Engineer: The target is the bacterial enzyme adenosylcobinamide kinase/adenosylcobinamide-phosphate guanylyltransferase, from Eubacteriales, possibly only one domain of it. The site mixes demands: basic Lys65, Arg100, Arg105 and Lys112 lie among greasy Phe68, Cys108, Leu109 and Ile128, while acidic Asp84 and Glu101 sit close by. A binder has to match charge and cover grease at once.
Target sequence: MVIKMTILIIGGACQGKRAYATETFSLAPEEILPADSEQITESIRCIDALHLRVKTLIETEDNPKEAFDRLAMLCRDKIVICDDILCGIVPLEPAMREWREYTGRLLCLLAKQADCVIRMQCGIAQIIKGSLNGI
Starting binder, 87 residues: GEEDKKYIIRVQYIEDEEFDIEYYLVTVSLVDDPDDIIFERMAAPLYDPEEFKNIEIVFEGSEEELYEKLNYILSKLGVPGDYLSNF

Backbone model:
């Protein structure tokens, strides 16, 4: 039996998250879920730009909680890459606040479930939960 | 810098059963307008410091001193503070 892992990679925009994931886990482009697809094929190992998927969810879905739950299920046993959009001054626009809130909730859920959480800063990876042993 | 102001810094430990999560929420408001949240950050409870669970601090100082205090609190919660120095 092969035990799959959930790995969460977070950090600010342009901190090298995709490059780190590609190199560390030997990801081919076809192993990354296409931006506008939720169809998980056997080859999909990675979900990139999770924060942008949340943004689409907030903008288009009548029931964002159901869409949140669906997105959380997609991330199980995957390498998940997400920008940390939670910093700084609270935005005035309600949609931007909602986006930050749902992204924050999803990141907290994934961090709770993940076997390993990695934070990227300036191309440098720091493991803040778990380990990459057995990968 | 700016003139000194009075701030309320809150660190709340929140359990949200709807989303099946727990997190720390760090907020700042001005004492004169406590319902207007001017800073907010969620932190997953990967670090669980006892001294910051459900506290409120009234702080008077400059904006720079506020960011120093926020950086300290956030670092104890596992959120590196370097991002605040980039304002």

Analyst: That start is the first reference. Every structure and outcome here is computed by a structure prediction model that scores the interface; nothing is confirmed by experiment.

Engineer: Take binder Phe39, in the third strand, resting against target Gly88. What does Phe39Pro do?

Analyst: It is expected to reduce affinity strongly, so the reference stays. Pro39 only grazes target Val90, and the backbone hydrogen bonds from binder Asp20 to Lys112 and from Glu40 to Arg100 disappear. Met42 gains Cys108. Proline has no backbone NH to give and suits strands poorly, which probably disturbs the pairing.

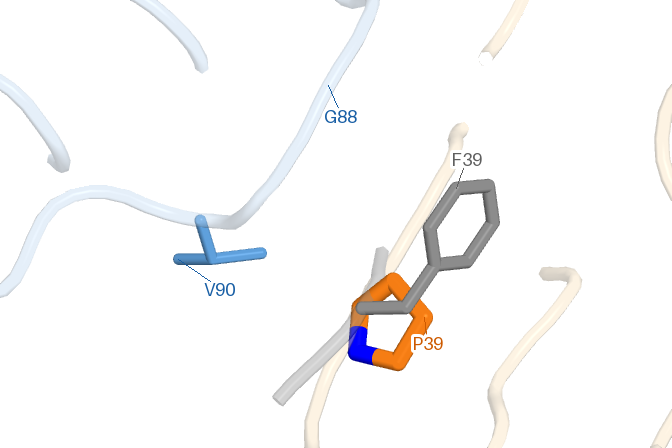
Close-up of Phe39Pro, old side chain gray and new one orange, with target Gly88 and Val90 in blue. Each close-up shows one of several predicted models, with close polar atoms joined by dashes; the text follows the consensus of the predictions, so the two can differ.

Engineer: Binder Asp20, in the second strand, holds target Lys112 through a salt bridge and a backbone hydrogen bond. Does Asp20Glu keep that grip?

Analyst: The modelled interface deteriorates, and the reference is kept. Glu20 has no steady target contact; nearby, Ile21 loses Cys108 and Leu46 loses Ile128. The charge is unchanged, so the extra length is the likely problem.

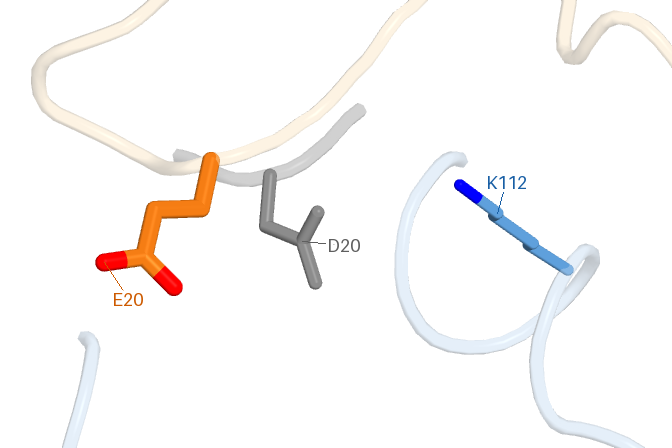
Close-up of Asp20Glu beside target Lys112.

Engineer: Next is a double mutant, Arg41Phe with Leu46Lys. Arg41, in the third strand, pairs with target Asp84 and lies along Leu86; Leu46, in a loop, covers Ile128 and Lys129.

Analyst: Together they are expected to hurt badly, and neither is adopted. Phe41 shifts to Cys87, Lys46 merely brushes Ile128, and Tyr83 picks up Arg119. Lys46 brings positive charge near Lys129, a plausible cost, but the pair doesn't separate the two effects.

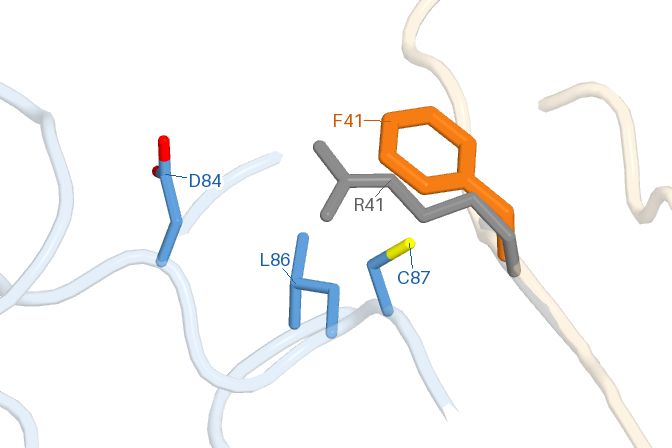
Close-up of Arg41Phe with target Asp84, Leu86 and Cys87.

Engineer: Then consider position 46 alone. Leu46Gln swaps the greasy side chain over Ile128 and Lys129 for a polar one.

Analyst: This replacement is expected to reduce affinity, so Leu46 remains. Gln46 touches Ala111, Ile128 and Lys129 only lightly, while Arg41 gains Cys87. A polar amide is probably a poorer cover for this partly greasy patch.

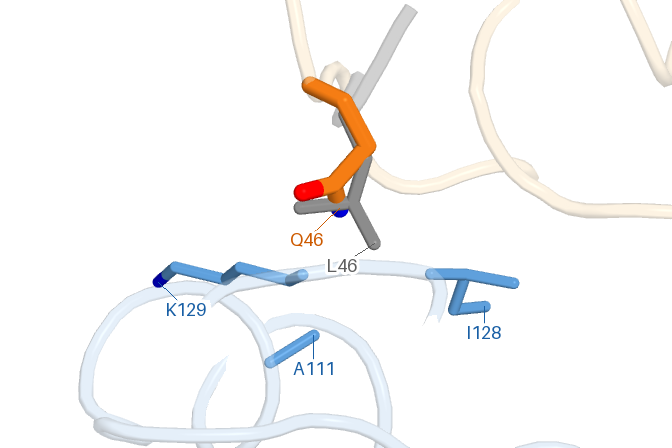
Close-up of Leu46Gln with target Ala111, Ile128 and Lys129.

Engineer: And position 41 alone? Arg41Ala removes the side chain that pairs with Asp84 and lies on Leu86.

Analyst: Predicted affinity hardly moves, and the reference keeps Arg41. Ala41 sits against Cys87, and two backbone-to-backbone hydrogen bonds appear, Ile38 with Val90 and Glu40 with Gly88. Those may offset the lost salt bridge.

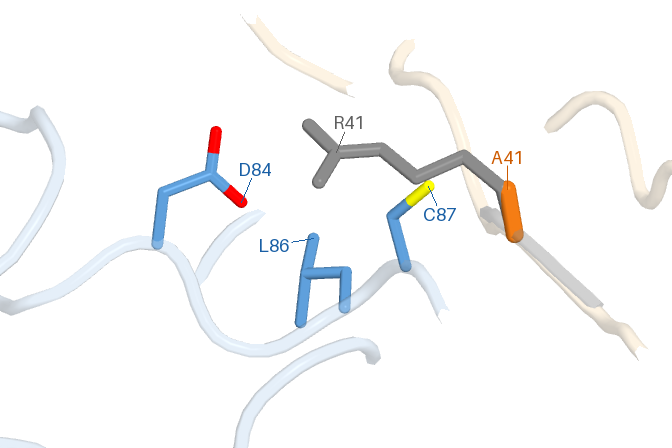
Close-up of Arg41Ala near target Asp84, Leu86 and Cys87.

Engineer: Back to the loop, where Leu46 covers Ile128 and Lys129. Leu46Glu puts a negative charge near that lysine.

Analyst: The modelled interface deteriorates sharply; Leu46 stays. Glu46 forms no salt bridge with Lys129 and makes only slight contact with Ile128. Placing a charge where a greasy side chain had been is the likely cost.

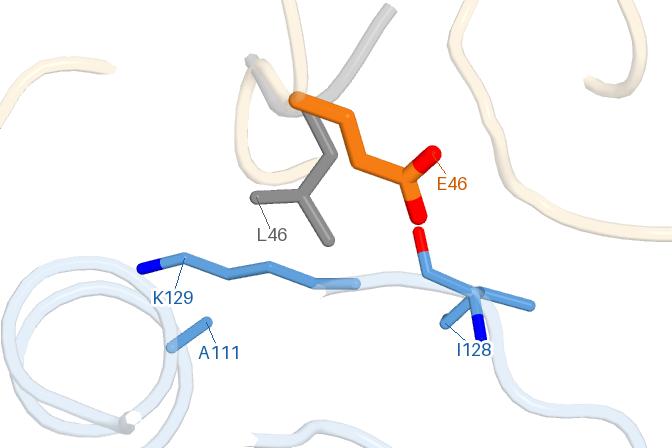
Close-up of Leu46Glu with target Ala111, Ile128 and Lys129.

Engineer: Another double mutant: Asp20Gly and Arg41Tyr. Asp20 grips Lys112, and Arg41 bridges to Asp84 and covers Leu86.

Analyst: A large loss in affinity is expected, and the reference is unchanged. Tyr41 does well locally, with a hydrogen bond to Asp84 and contact with Leu86. Tyr83 and Phe87 also reach Cys87, and Met42 reaches Cys108. Gly20 keeps its backbone hydrogen bond to Lys112, but its salt bridge goes, as does the one from Glu22. Losing negative charge around Lys112 may explain the result, though the pair cannot prove it.

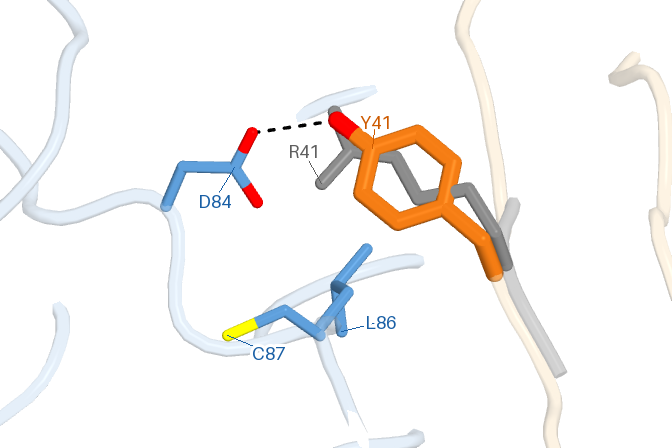
Close-up of Arg41Tyr with target Asp84, Leu86 and Cys87.

Engineer: What about Phe19Leu with Glu40Ser? Phe19, in a loop, nestles among target Lys65, Phe68, Tyr102 and Arg105. Glu40, in the third strand, has a backbone hydrogen bond to Arg100, but its acid lies near Glu101.

Analyst: The pair is expected to hurt severely, so both original residues stay. The model no longer places the binder with confidence, leaving no new contacts to interpret. Losing the aromatic ring is one possible cause; this mutant cannot single it out.

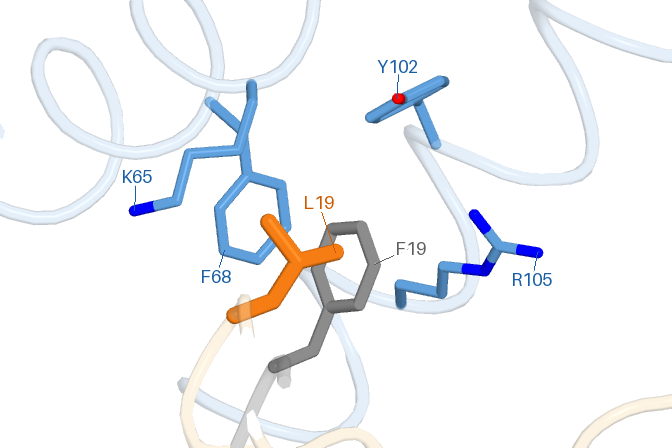
Close-up of Phe19Leu among target Lys65, Phe68, Tyr102 and Arg105.

Engineer: Phe19Leu also comes with a different partner, Ile38Met. Ile38, in the third strand, makes only light contact with Ile89 and Val90.

Analyst: Again the modelled interface deteriorates greatly, and the reference holds. The binding position is uncertain, so the contacts explain nothing. Phe19Leu is common to both failures, which raises suspicion without isolating it.

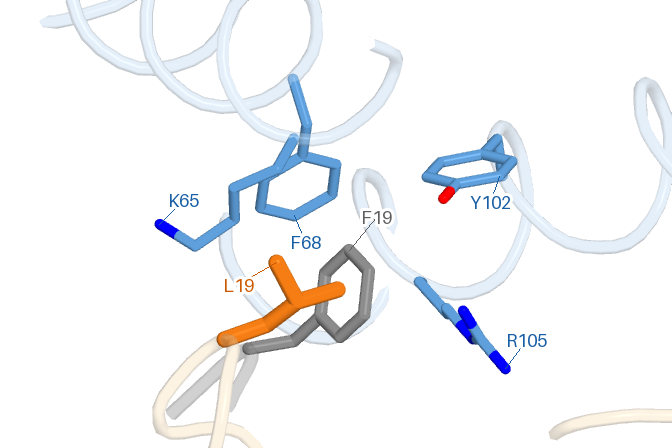
Close-up of Phe19Leu, from the mutant with Ile38Met, and target Lys65, Phe68, Tyr102 and Arg105.

Engineer: Phe19Asp with Asp20Glu changes neighbors: the ring among Lys65, Phe68, Tyr102 and Arg105, and the acid on Lys112.

Analyst: Expected affinity falls steeply, and neither replacement is carried forward. No trustworthy placement emerges here either. Asp19 could attract the nearby basic residues, but it cannot replace the greasy, aromatic surface of phenylalanine. Asp20Glu already hurts alone, so the blame may be shared.

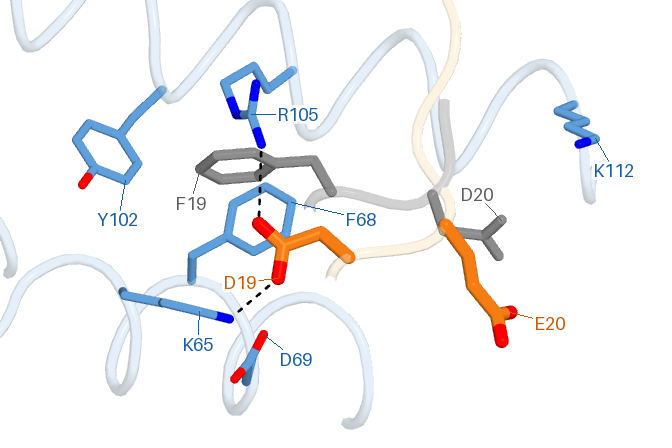
Close-up of Phe19Asp and Asp20Glu with target Lys65, Phe68, Asp69, Tyr102, Arg105 and Lys112.

Engineer: Phe19Val tests that pocket by itself, replacing the ring with a small greasy side chain.

Analyst: It is expected to hurt greatly, and Phe19 stays. The model loses confidence in the placement, so no contact can be read. Since nothing else changes, the loss belongs to this replacement; valine is greasy too, which points to missing size or aromaticity.

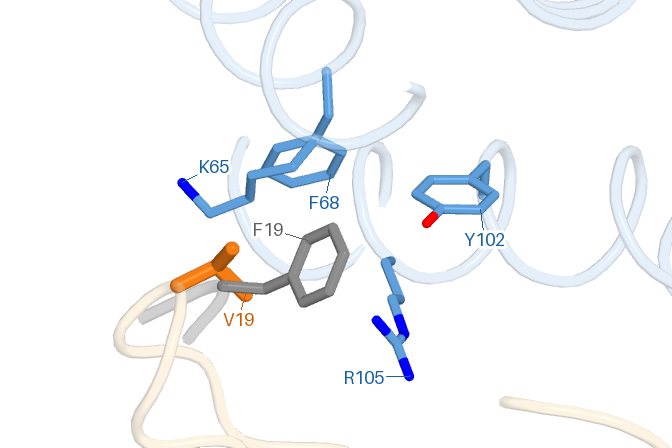
Close-up of Phe19Val with target Lys65, Phe68, Tyr102 and Arg105.

Engineer: Now Met42Glu with Ala43Phe, both in the third strand. Met42 lies against Gly104 and Arg105, while Ala43 just grazes Cys108.

Analyst: The modelled interface deteriorates drastically, and the reference is retained. Its position is too uncertain to give new contacts. A new charge and a much bulkier side chain arrive together, and either could be at fault.

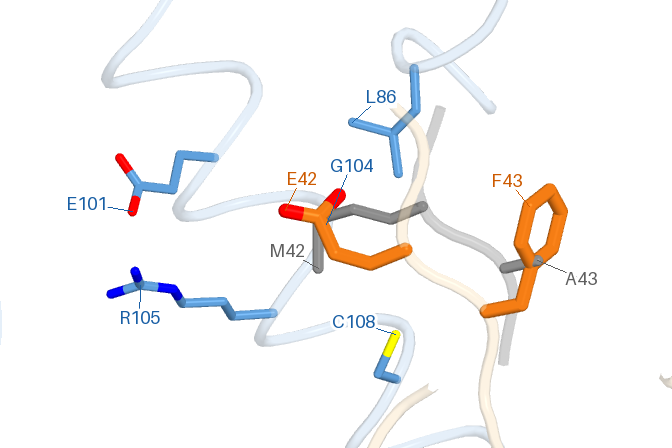
Close-up of Met42Glu and Ala43Phe with target Leu86, Glu101, Gly104, Arg105 and Cys108.

Engineer: Ile38Trp enlarges the third-strand residue that lightly touches Ile89 and Val90.

Analyst: This replacement is expected to enhance affinity, so Trp38 enters the reference. Its backbone now pairs with that of Val90, and Glu40 pairs likewise with Gly88. The Arg41 side chain also hydrogen-bonds to the backbone of Leu86, while Tyr83 leaves Cys87. The larger aromatic side chain may steady the strand, but the contacts do not show how.

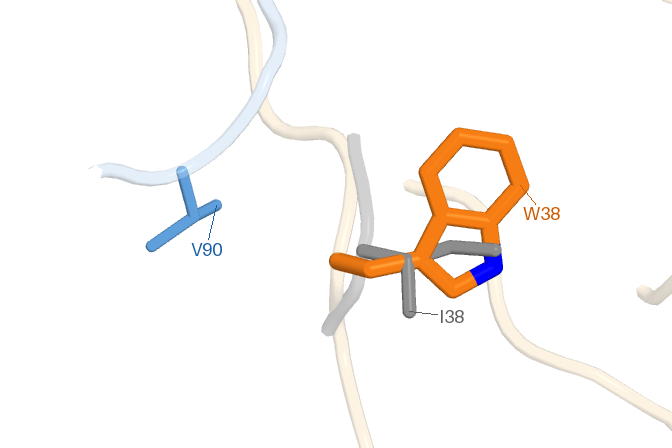
Close-up of Ile38Trp beside target Val90.

Engineer: With Trp38 in place, Phe19Tyr keeps the ring among Lys65, Phe68, Tyr102 and Arg105 but adds a hydroxyl.

Analyst: The prediction is essentially level, and the reference keeps Phe19. Tyr19 preserves all four contacts and adds a hydrogen bond to Tyr102. Keeping the aromatic ring probably preserves the fit, while the extra bond brings no clear gain.

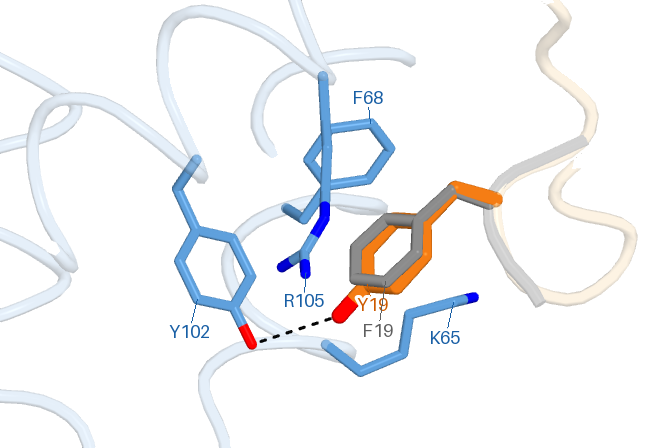
Close-up of Phe19Tyr with target Lys65, Phe68, Tyr102 and Arg105.

Engineer: Glu40Gln and Arg41Ile come together. Glu40 bonds through its backbone to Gly88 and Arg100, with its acid near Glu101; Arg41 holds Asp84 and Leu86.

Analyst: They are expected to reduce affinity, and the reference stands. Gln40 keeps Gly88 and gains Val90, but loses Arg100. Ile41 moves to Cys87, as does Tyr83. Ile41 cannot pair with Asp84, a possible cost, yet Arg41Ala was neutral in the earlier reference, so the cause remains open.

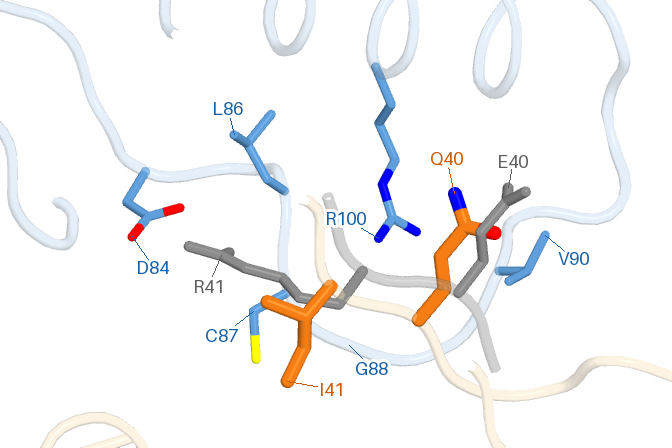
Close-up of Glu40Gln and Arg41Ile with target Asp84, Leu86, Cys87, Gly88, Val90 and Arg100.

Engineer: Phe39Arg with Leu46Trp changes the residue on Gly88 and the one covering Ile128 and Lys129.

Analyst: The modelled interface deteriorates, so neither is kept. Arg39 touches Gly88 and Ile89, and Trp46 spreads over Ala111, Val117, Ile128 and Lys129. Glu40 trades its backbone bond to Arg100 for a salt bridge and gains Val90; Arg41 gains Cys87 but loses its hydrogen bond to Leu86. These contacts look ample and do not explain the decline.

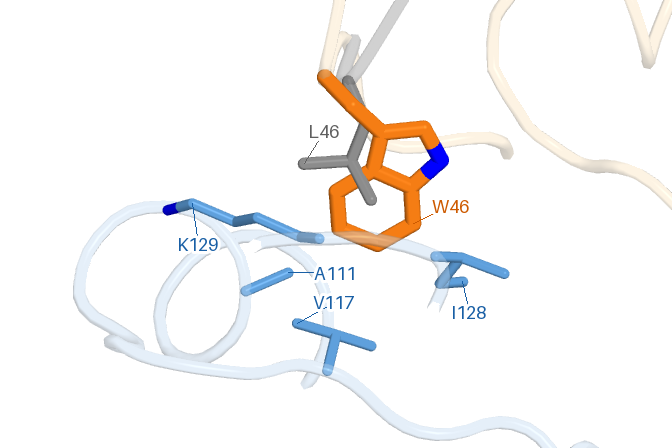
Close-up of Leu46Trp with target Ala111, Val117, Ile128 and Lys129.

Engineer: Glu40Arg and Asp82Asn each remove an acid. Glu40 lies near target Glu101, and Asp82, in a loop, lies near Asp84.

Analyst: Together they are expected to help, and both join Trp38 in the reference. Arg40 forms a salt bridge with Glu101 and keeps its backbone pairing with Gly88, though the bond to Arg100 goes. Asn82 lightly touches Gln121. Relief of like-charge repulsion fits both changes, but their shares are unknown.

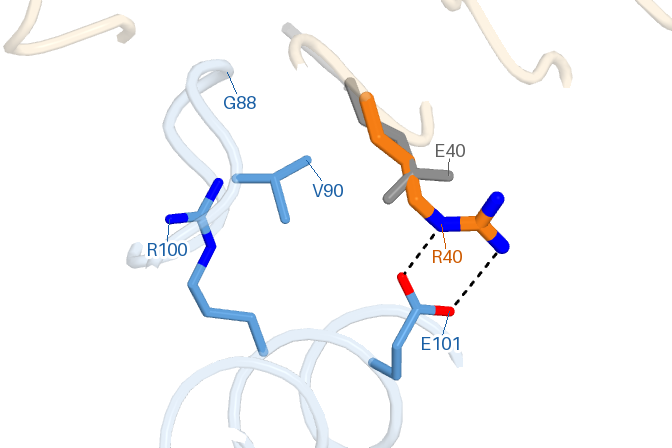
Close-up of Glu40Arg with target Gly88, Val90, Arg100 and Glu101.

Engineer: Against that updated reference, what of Phe39Ile with Leu46Lys? The old residues cover Gly88, and Ile128 with Lys129.

Analyst: The pair is expected to hurt, so the reference is unchanged. Ile39 and Lys46 make only slight contacts, with Gly88 and Val90 and with Ile128. Phe87 gains Gly88, but Arg40 loses its pairing there, and Gly78 and Pro80 both lose Arg119. Positive Lys46 near Lys129 is a likely handicap, though not an isolated one.

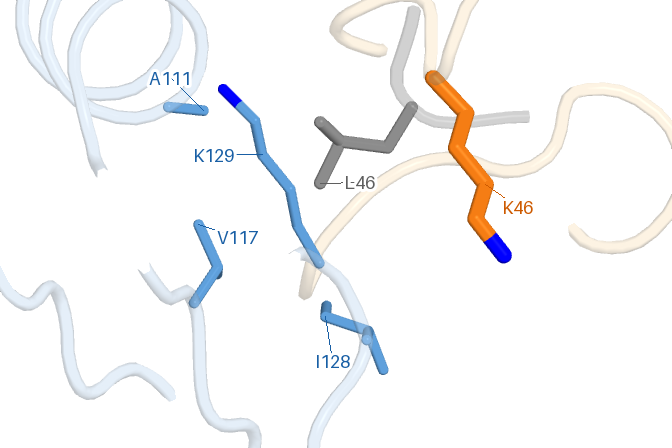
Close-up of Leu46Lys with target Ala111, Val117, Ile128 and Lys129.

Engineer: Which design is the overall best, then?

Analyst: The one carrying Ile38Trp, Glu40Arg and Asp82Asn, predicted to bind better than the start.
Best design: GEEDKKYIIRVQYIEDEEFDIEYYLVTVSLVDDPDDIWFRRMAAPLYDPEEFKNIEIVFEGSEEELYEKLNYILSKLGVPGNYLSNF

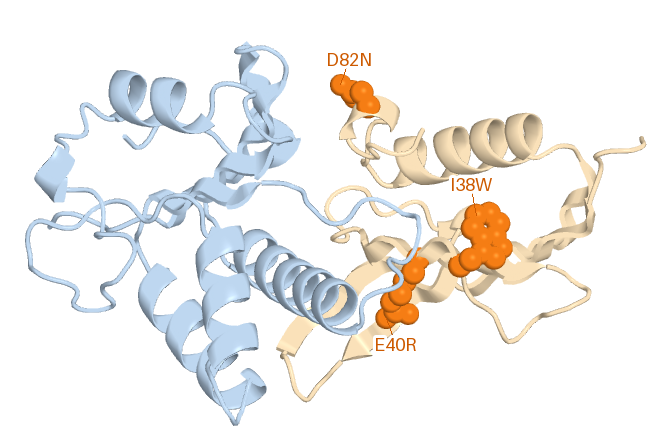
The whole final complex, target pale blue and binder pale orange, with side chains that differ from the start as orange spheres.

Engineer: What does this target want from a binder?

Analyst: The predictions favor an aromatic residue at 19, among Lys65, Phe68, Tyr102 and Arg105: phenylalanine and tyrosine score alike, while valine alone fails badly. Position 20 favors aspartate for Lys112; even glutamate hurts. Position 46 favors leucine over Ile128 and Lys129. Glutamine and glutamate each hurt alone, lysine appears only in losing pairs, and tryptophan brings no gain in its one pair.

Along the third strand, tryptophan suits 38. Arginine suits 40, facing Glu101, though its benefit is tied to Asn82 near Asp84. Phenylalanine remains the best-supported choice at 39: proline clearly hurts, while arginine and isoleucine fail only in company. Position 41 looks more forgiving, since alanine matches arginine in the original reference. Met42 and Ala43 are best left alone, although their replacements are tested only together.

What to avoid, then, is acid facing Glu101 or Asp84, charge in place of Leu46, and loss of the ring at 19. A new contact is not enough by itself: several losing mutants gain some.